The target is a NUDIX domain-containing protein from Kribbella, and the sequence used here may be just one domain of it.

Target sequence: MSAKIPRGAAVVVEAGKVLVVKRYLRQGASAECVMCEYGDVPGPRCDGHRYAVLPGGHVEAGESAAGAALRELEEETTLTGAVDRLLWTGTHNGRPAYYFLISDVDGVPELSGDEAVEHSATNHFELRWADAADLEEFGIYPAALRQHLTRLIEAGDDAG

The starting design was an 84-residue helical minibinder: QREELERLRQQLQAVFSELLALPNLTEEQRQYFREMDQIIMQSIDKMQQTPSANVDDFIESLQAVLPEFTEMLEKLRREQQQQQ

Here is the predicted structure of the unmutated complex.
């Protein structure tokens, strides 16, 4: 099996907004940059990328995608919770990605873990609560998430 | 809608049952399949218990998940046949 390691991602919704990690990433060379690899970047230099992602990361040994979503949420934001359900699947930079709604959320989001340590002028992380317009403005990534997340946060009305 | 969700539940239950019945799974593979089975079944239960929930995106995702695990099952079966 040569399938790439899957990702688990956490969807935390509060007051019509979803928690995202707003990013700026610029590497020294395009060959070293995952965003250049999956984007259309001419030449050898990385010109920088501004985007947002959900909290999440690679599944580790002995861990489910749901387990990865919870672990990454806590590591990146200090929030804890429980997986309510799988919402949708997709791909993220060529990896299968599973998106889980998180319930019983506890804590106040704070950037932490490796993201807090790696934070710099060329590797920037910021936690943001995003409504539908923010998802477009921040460049939610992968782009397919924009429609899924917009439907989710707007369905919080009585439309069911 | 809800009939399609039950059909997907039955298909996924069958695939996970066959995956977990394979004799040569690593502990890592077994843990992965068991936990994914549990959360998928829990997710289906939650969607069925919530009349106002939007099931269309969830059904579409399960329709994508089913072939992923079916392909894993087929791949692992071929590997077992090659070990005879």

The site centred on the target's strand residues Val83 to Thr89, together with Tyr98 and Phe100, a loop around Ser64 and a helix bearing Arg151. The binder met this surface with its second and third helices. Each mutant was compared with the baseline, the best design up to that point. All structures and effects on binding described here came from computation rather than experiment.

The first mutant, K46G in helix 2, ranked lower than the baseline. The binder's Lys46 had lain against the target's Asp84 and Arg85, forming a salt bridge with the aspartate. Glycine offers neither charge nor a side chain and tends to loosen helices. Any of these could have mattered, but the mutant could not be placed reliably on the target.

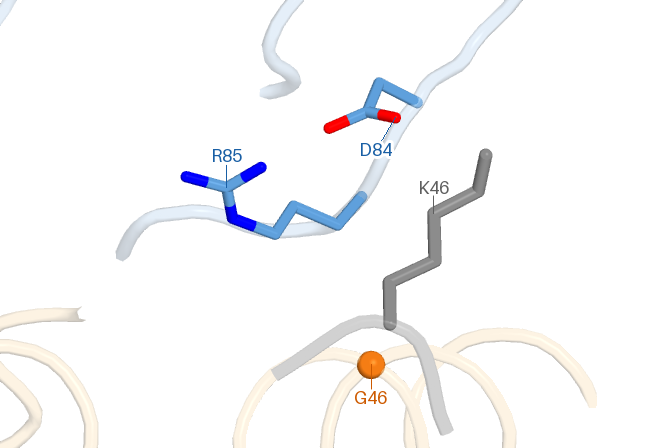
The K46G mutation beside the target's Asp84 and Arg85, with the old side chain in gray, the new residue in orange and target residues in blue. Dashes in these pictures mark polar contacts in a single prediction; the text goes by what most predictions agree on, which may be fewer bonds.

S43D, a turn earlier in the helix, came out far behind in the prediction. The binder's Ser43 had nestled against the target's Arg85 and Leu86 and hydrogen-bonded to the Leu86 backbone. No dependable pose emerged for aspartate, whose charge may have been costly to bury against the strand, even with an arginine nearby.

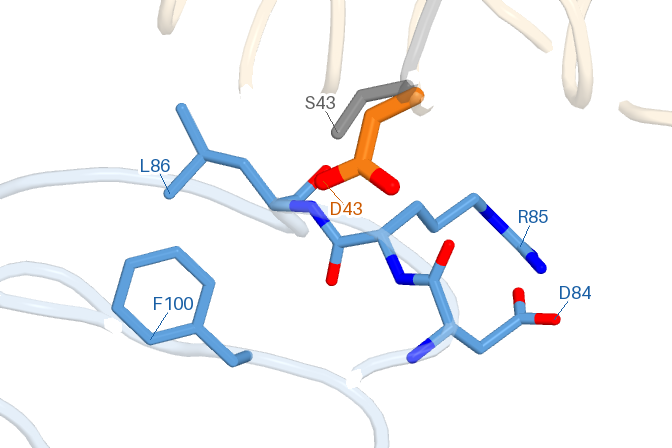
S43D laid onto the baseline pose, with the target's Asp84, Arg85, Leu86 and Phe100.

In helix 3, S61I ranked far lower. The binder's Ser61 had touched the target's Trp88 and made a hydrogen bond to the backbone of Thr89. Isoleucine removes the hydroxyl and adds branched bulk, which probably suited this close approach poorly, although its placement remained uncertain.

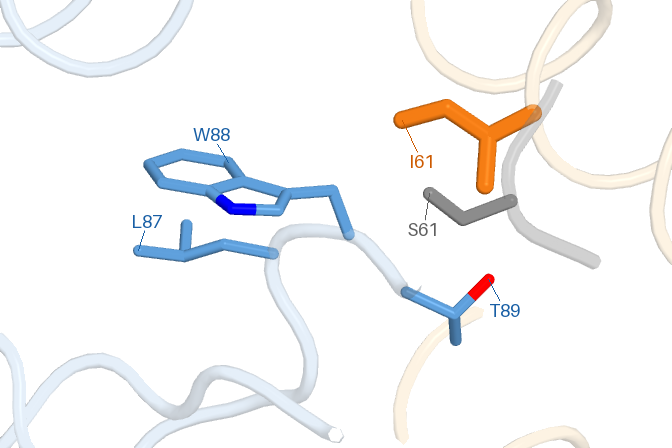
S61I near the target's Leu87, Trp88 and Thr89.

With F58Y, the design fell behind the baseline. The binder's Phe58, in helix 3, had made a hydrophobic contact with the target's Leu86. Tyrosine's hydroxyl may have lacked a partner in that nonpolar setting, but there was no trustworthy pose to confirm it.

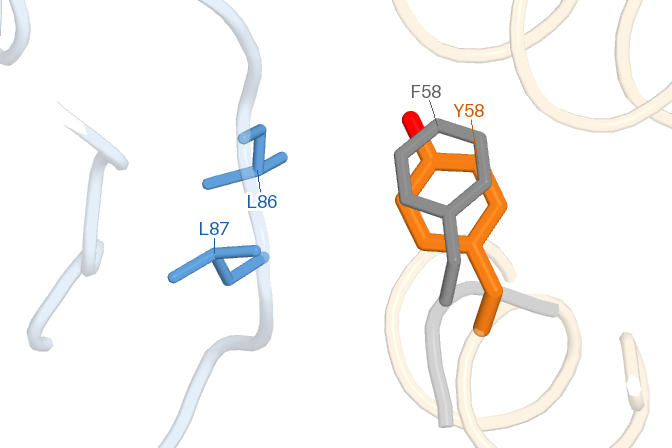
F58Y with the target's Leu86 and Leu87.

E28R left the ranking about the same. In helix 2 of the binder, Glu28 had rested on the target's Ala61, whereas arginine rested on neighbouring Gly62. The binder's Gln31 and Val65 lost contact with the target's Gly62 and Thr89, respectively. Charge at position 28 seemed to matter little, and glutamate was retained.

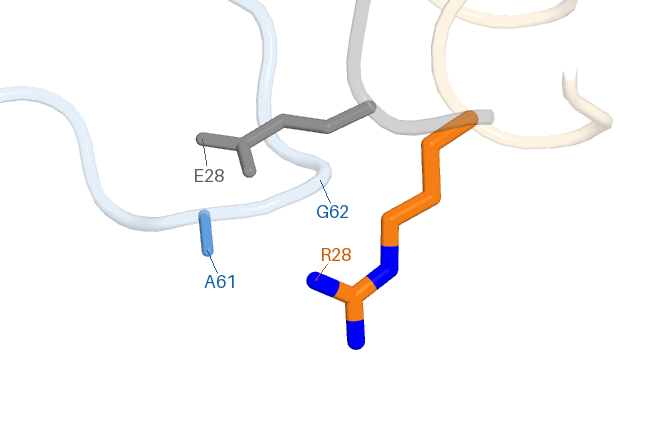
E28R beside the target's Ala61 and Gly62.

The V65P mutant ranked lower. The binder's Val65 had leaned on the target's Thr89, and with proline the complex had no well-defined arrangement. Proline lacks the backbone amide hydrogen that a helix uses for bonding, so distortion of helix 3 was a plausible cause.

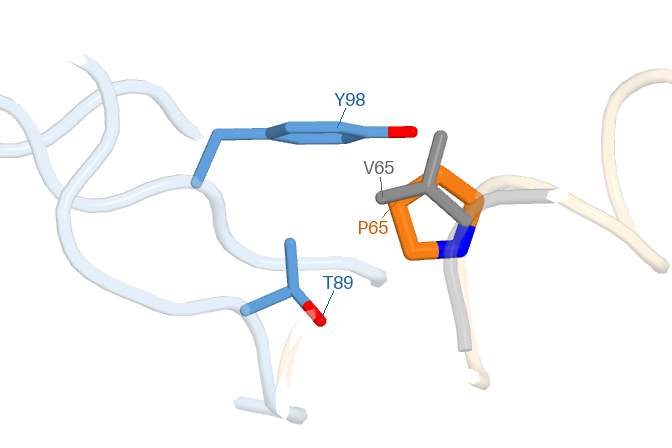
V65P near the target's Thr89 and Tyr98.

S43W came out far behind. It put the largest side chain where the binder's small serine had bonded to the target's Leu86 backbone. The indole ring probably had no room between helix and strand, consistent with the absence of a convincing pose.

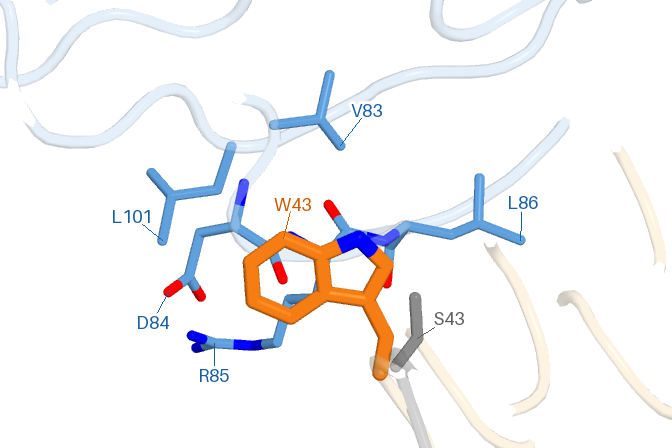
S43W superimposed on the baseline pose, with the target's Val83 to Leu86 and Leu101.

The charge reversal K46E ranked far lower than the baseline. Where the binder's lysine had paired with the target's Asp84, glutamate would bring like charges together. Its position was unresolved, but repulsion on top of a lost salt bridge could explain why the setback exceeded that of glycine.

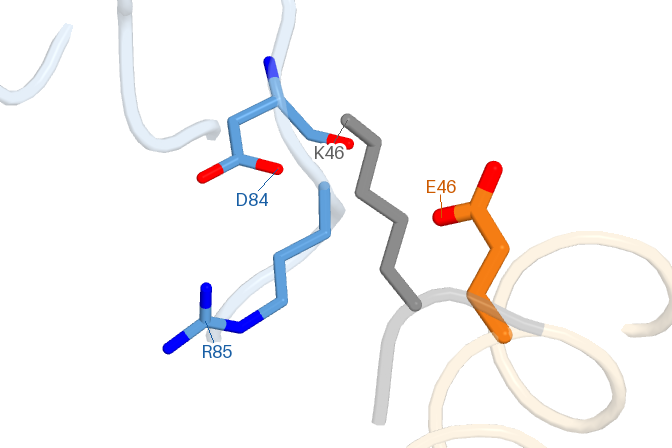
K46E with the target's Asp84 and Arg85.

S61Y put the design far behind in the prediction, with no settled pose. Tyrosine has a hydroxyl, but carries it too far out to mimic the bond from the binder's Ser61 to the target's Thr89 backbone. As with isoleucine, crowding was a likely problem.

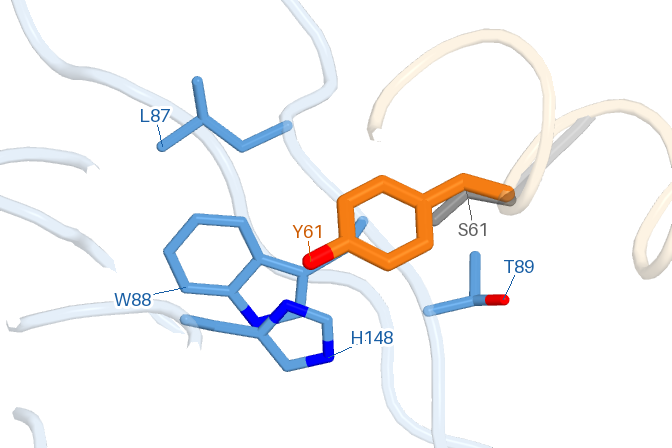
S61Y laid onto the baseline pose, with the target's Leu87, Trp88, Thr89 and His148.

The S43N mutant ranked far lower and could not be positioned with confidence. Asparagine is neutral and can donate hydrogen bonds, yet it did not stand in for the binder's serine beside the target's Leu86. This suggested that size and geometry mattered here, beyond the charge that aspartate had introduced.

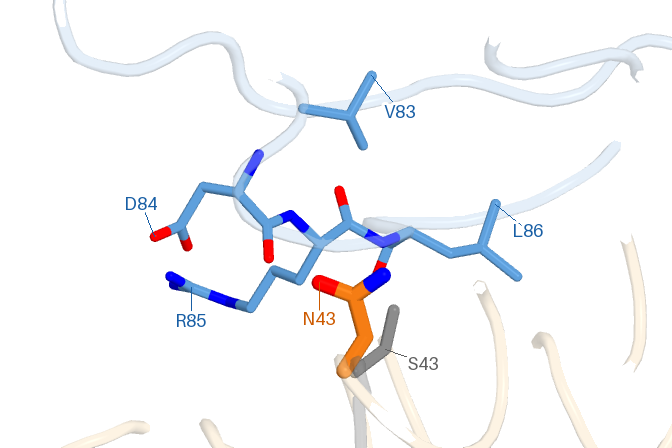
S43N overlaid on the baseline pose, with the target's Val83 to Leu86.

S43I also came out far behind, its pose undetermined. Isoleucine's side chain cannot hydrogen-bond to the target's Leu86 backbone. Charged, aromatic, amide and aliphatic replacements had now all fared badly, implying that the binder's position 43 was a tight spot suited to a small hydroxyl.

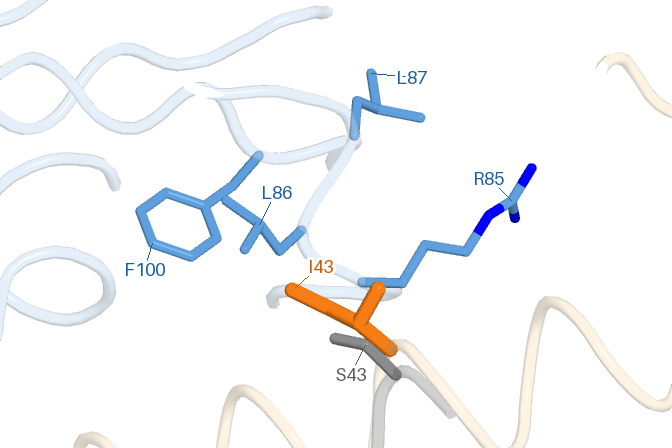
S43I placed on the baseline pose, with the target's Arg85, Leu86, Leu87 and Phe100.

V65L ranked far higher and became the new baseline. Whereas the binder's valine had sat against the target's Thr89, leucine only grazed Thr89 and Tyr98, but the whole pose shifted. The binder's Met47 now reached the target's Leu87, its Asp57 met the target's Trp88, and its Ser61 gained a further hydrogen bond to the target's Thr89. Meanwhile, the binder's Gln31 left the target's Gly62, and its Glu35 lost the bond to the target's Ser64 backbone.

Leucine's own light contacts hardly explained so large a gain. It favors helices more than valine and much more than proline, so it may have steadied helix 3 or helped it settle along the strand.

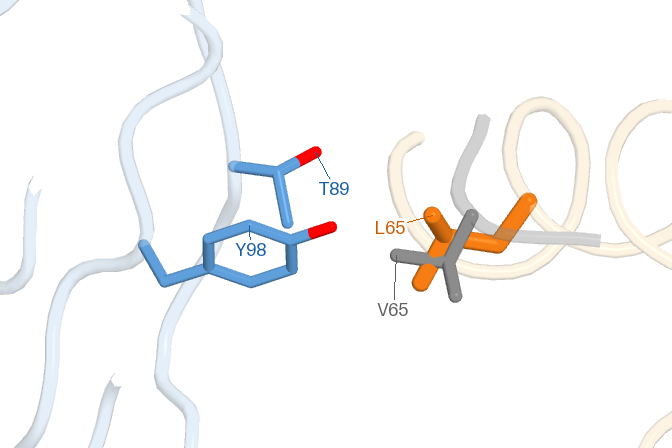
V65L beside the target's Thr89 and Tyr98.

Added to that baseline, V55Q came out ahead in the prediction and was carried forward too. Neither valine nor glutamine at this position near the start of helix 3 kept a consistent contact with the target. Nearby, however, the backbone of the binder's Thr50 gained a hydrogen bond to the target's Arg85, while the binder's Asn54 met the target's Trp88 and bonded to the backbone of His148. The recently gained contacts of the binder's Met47 and Asp57 disappeared. The benefit was presumably indirect, perhaps through rearrangement of the loop between helices 2 and 3.

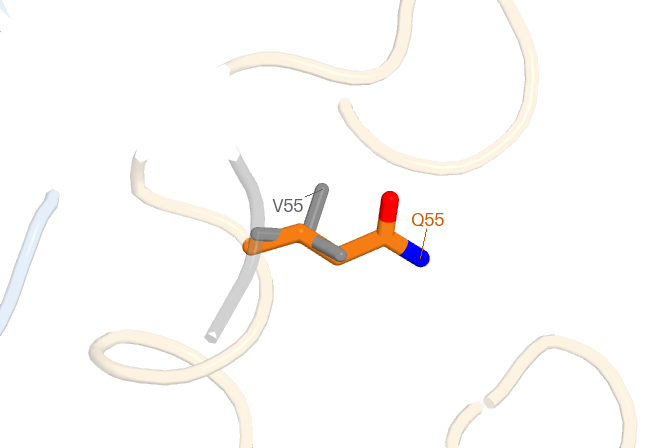
V55Q, with no target residue close enough to be drawn.

Q31K ranked about level with the baseline, which now held V65L and V55Q. The binder's Gln31 had no lasting target contact, while lysine touched the target's Gly62 and hydrogen-bonded to its backbone. Such a bond may barely repay the cost of displacing water and ordering a flexible side chain. The mutation was not kept.

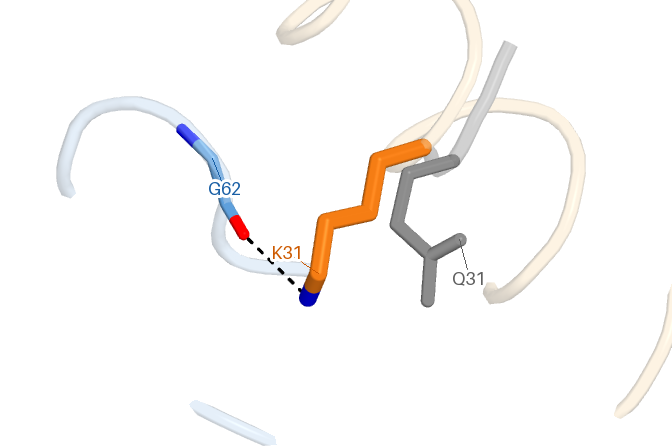
Q31K beside the target's Gly62.

Y32F made no appreciable difference to the ranking and was also left out. The binder's Tyr32, in helix 2, had brushed the target's Glu63, Ser64, Ala65 and Tyr98, and phenylalanine still skimmed Glu63 and Ser64. With contacts so light, the hydroxyl apparently contributed little.

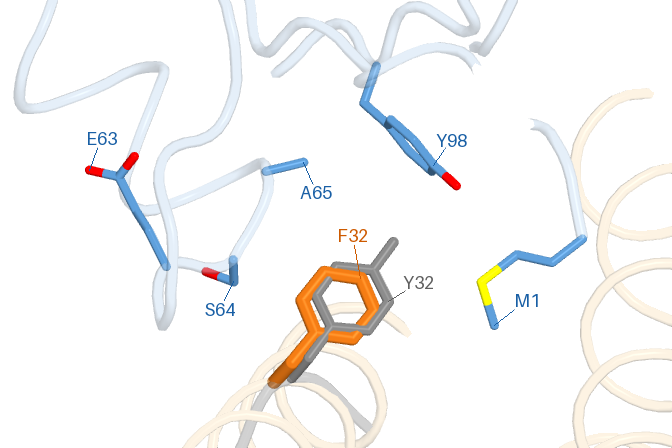
Y32F with the target's Met1, Glu63, Ser64, Ala65 and Tyr98.

The E35V mutant ranked lower. The binder's Glu35 had both touched and hydrogen-bonded to the target's Ser64. Valine preserved the touch without the bond, and the binder's Met47 also lost contact with the target's Arg85. The loop seemed to prefer a polar partner, although valine's weaker helix preference could have contributed.

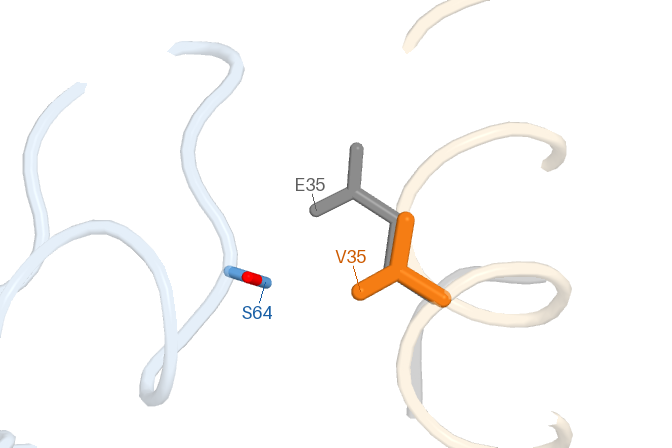
E35V next to the target's Ser64.

S61T came out behind the baseline. Like serine, the binder's threonine lay against the target's Trp88 and Thr89 and bonded to the Thr89 backbone, but the additional hydrogen bond to Thr89 was gone. The binder's Met47, Phe58 and Leu65 also lost contact with the target's Arg85, Leu87 and Thr89, respectively. Keeping a short hydroxyl may have made threonine less damaging than isoleucine or tyrosine had been on the earlier baseline, yet even an added methyl group appeared to disturb the fit.

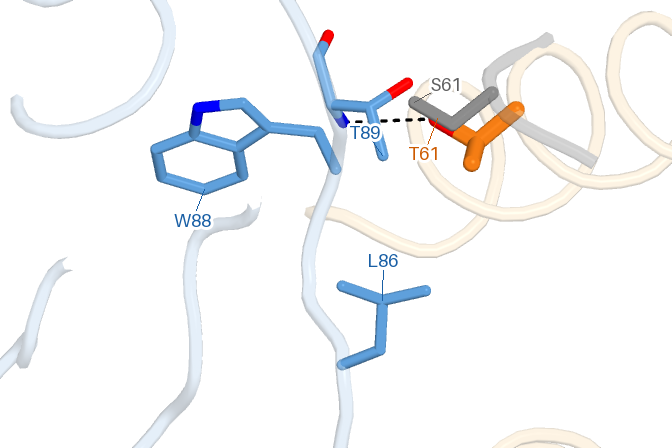
S61T with the target's Leu86, Trp88 and Thr89.

The best design overall carried V65L and V55Q, ranked far higher than the start and had a confidently predicted interface.

Final sequence: QREELERLRQQLQAVFSELLALPNLTEEQRQYFREMDQIIMQSIDKMQQTPSANQDDFIESLQALLPEFTEMLEKLRREQQQQQ

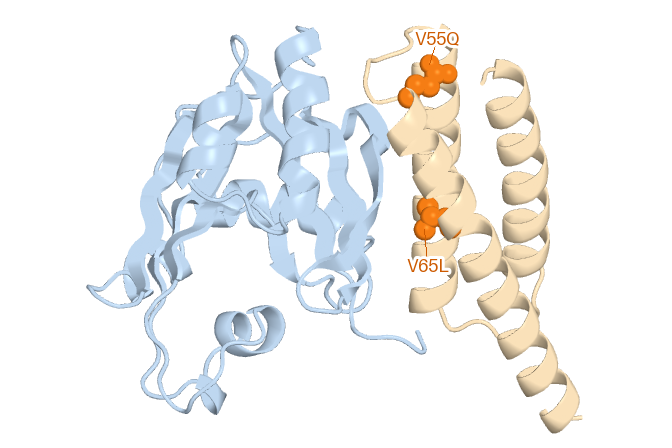
The whole final complex, with the target in pale blue, the binder in pale orange and the mutated Gln55 and Leu65 side chains as orange spheres.

Against this target, the predictions favored helices lying close along the strand from Val83 to Thr89. On the binder, that meant serines at 43 and 61 to bond with the strand's backbone, a positive Lys46 opposite the target's Asp84, and a hydrogen-bonding Glu35 by the target's Ser64. Phenylalanine was preferred to tyrosine at 58, while Leu65 and Gln55 seemed to help mainly by adjusting how the binder sat. The binder's Met36, Ile39 and Met47 supplied further packing, its Gln42, Thr50 and Asn54 made hydrogen bonds, and its Asp57 paired with the target's Arg151, though none of these was tested by mutation.

The changes tried at binder positions 28, 31 and 32 mattered little. The predictions disfavored larger side chains at 43 or 61, loss or reversal of the charge at 46, valine at 35 and proline at 65.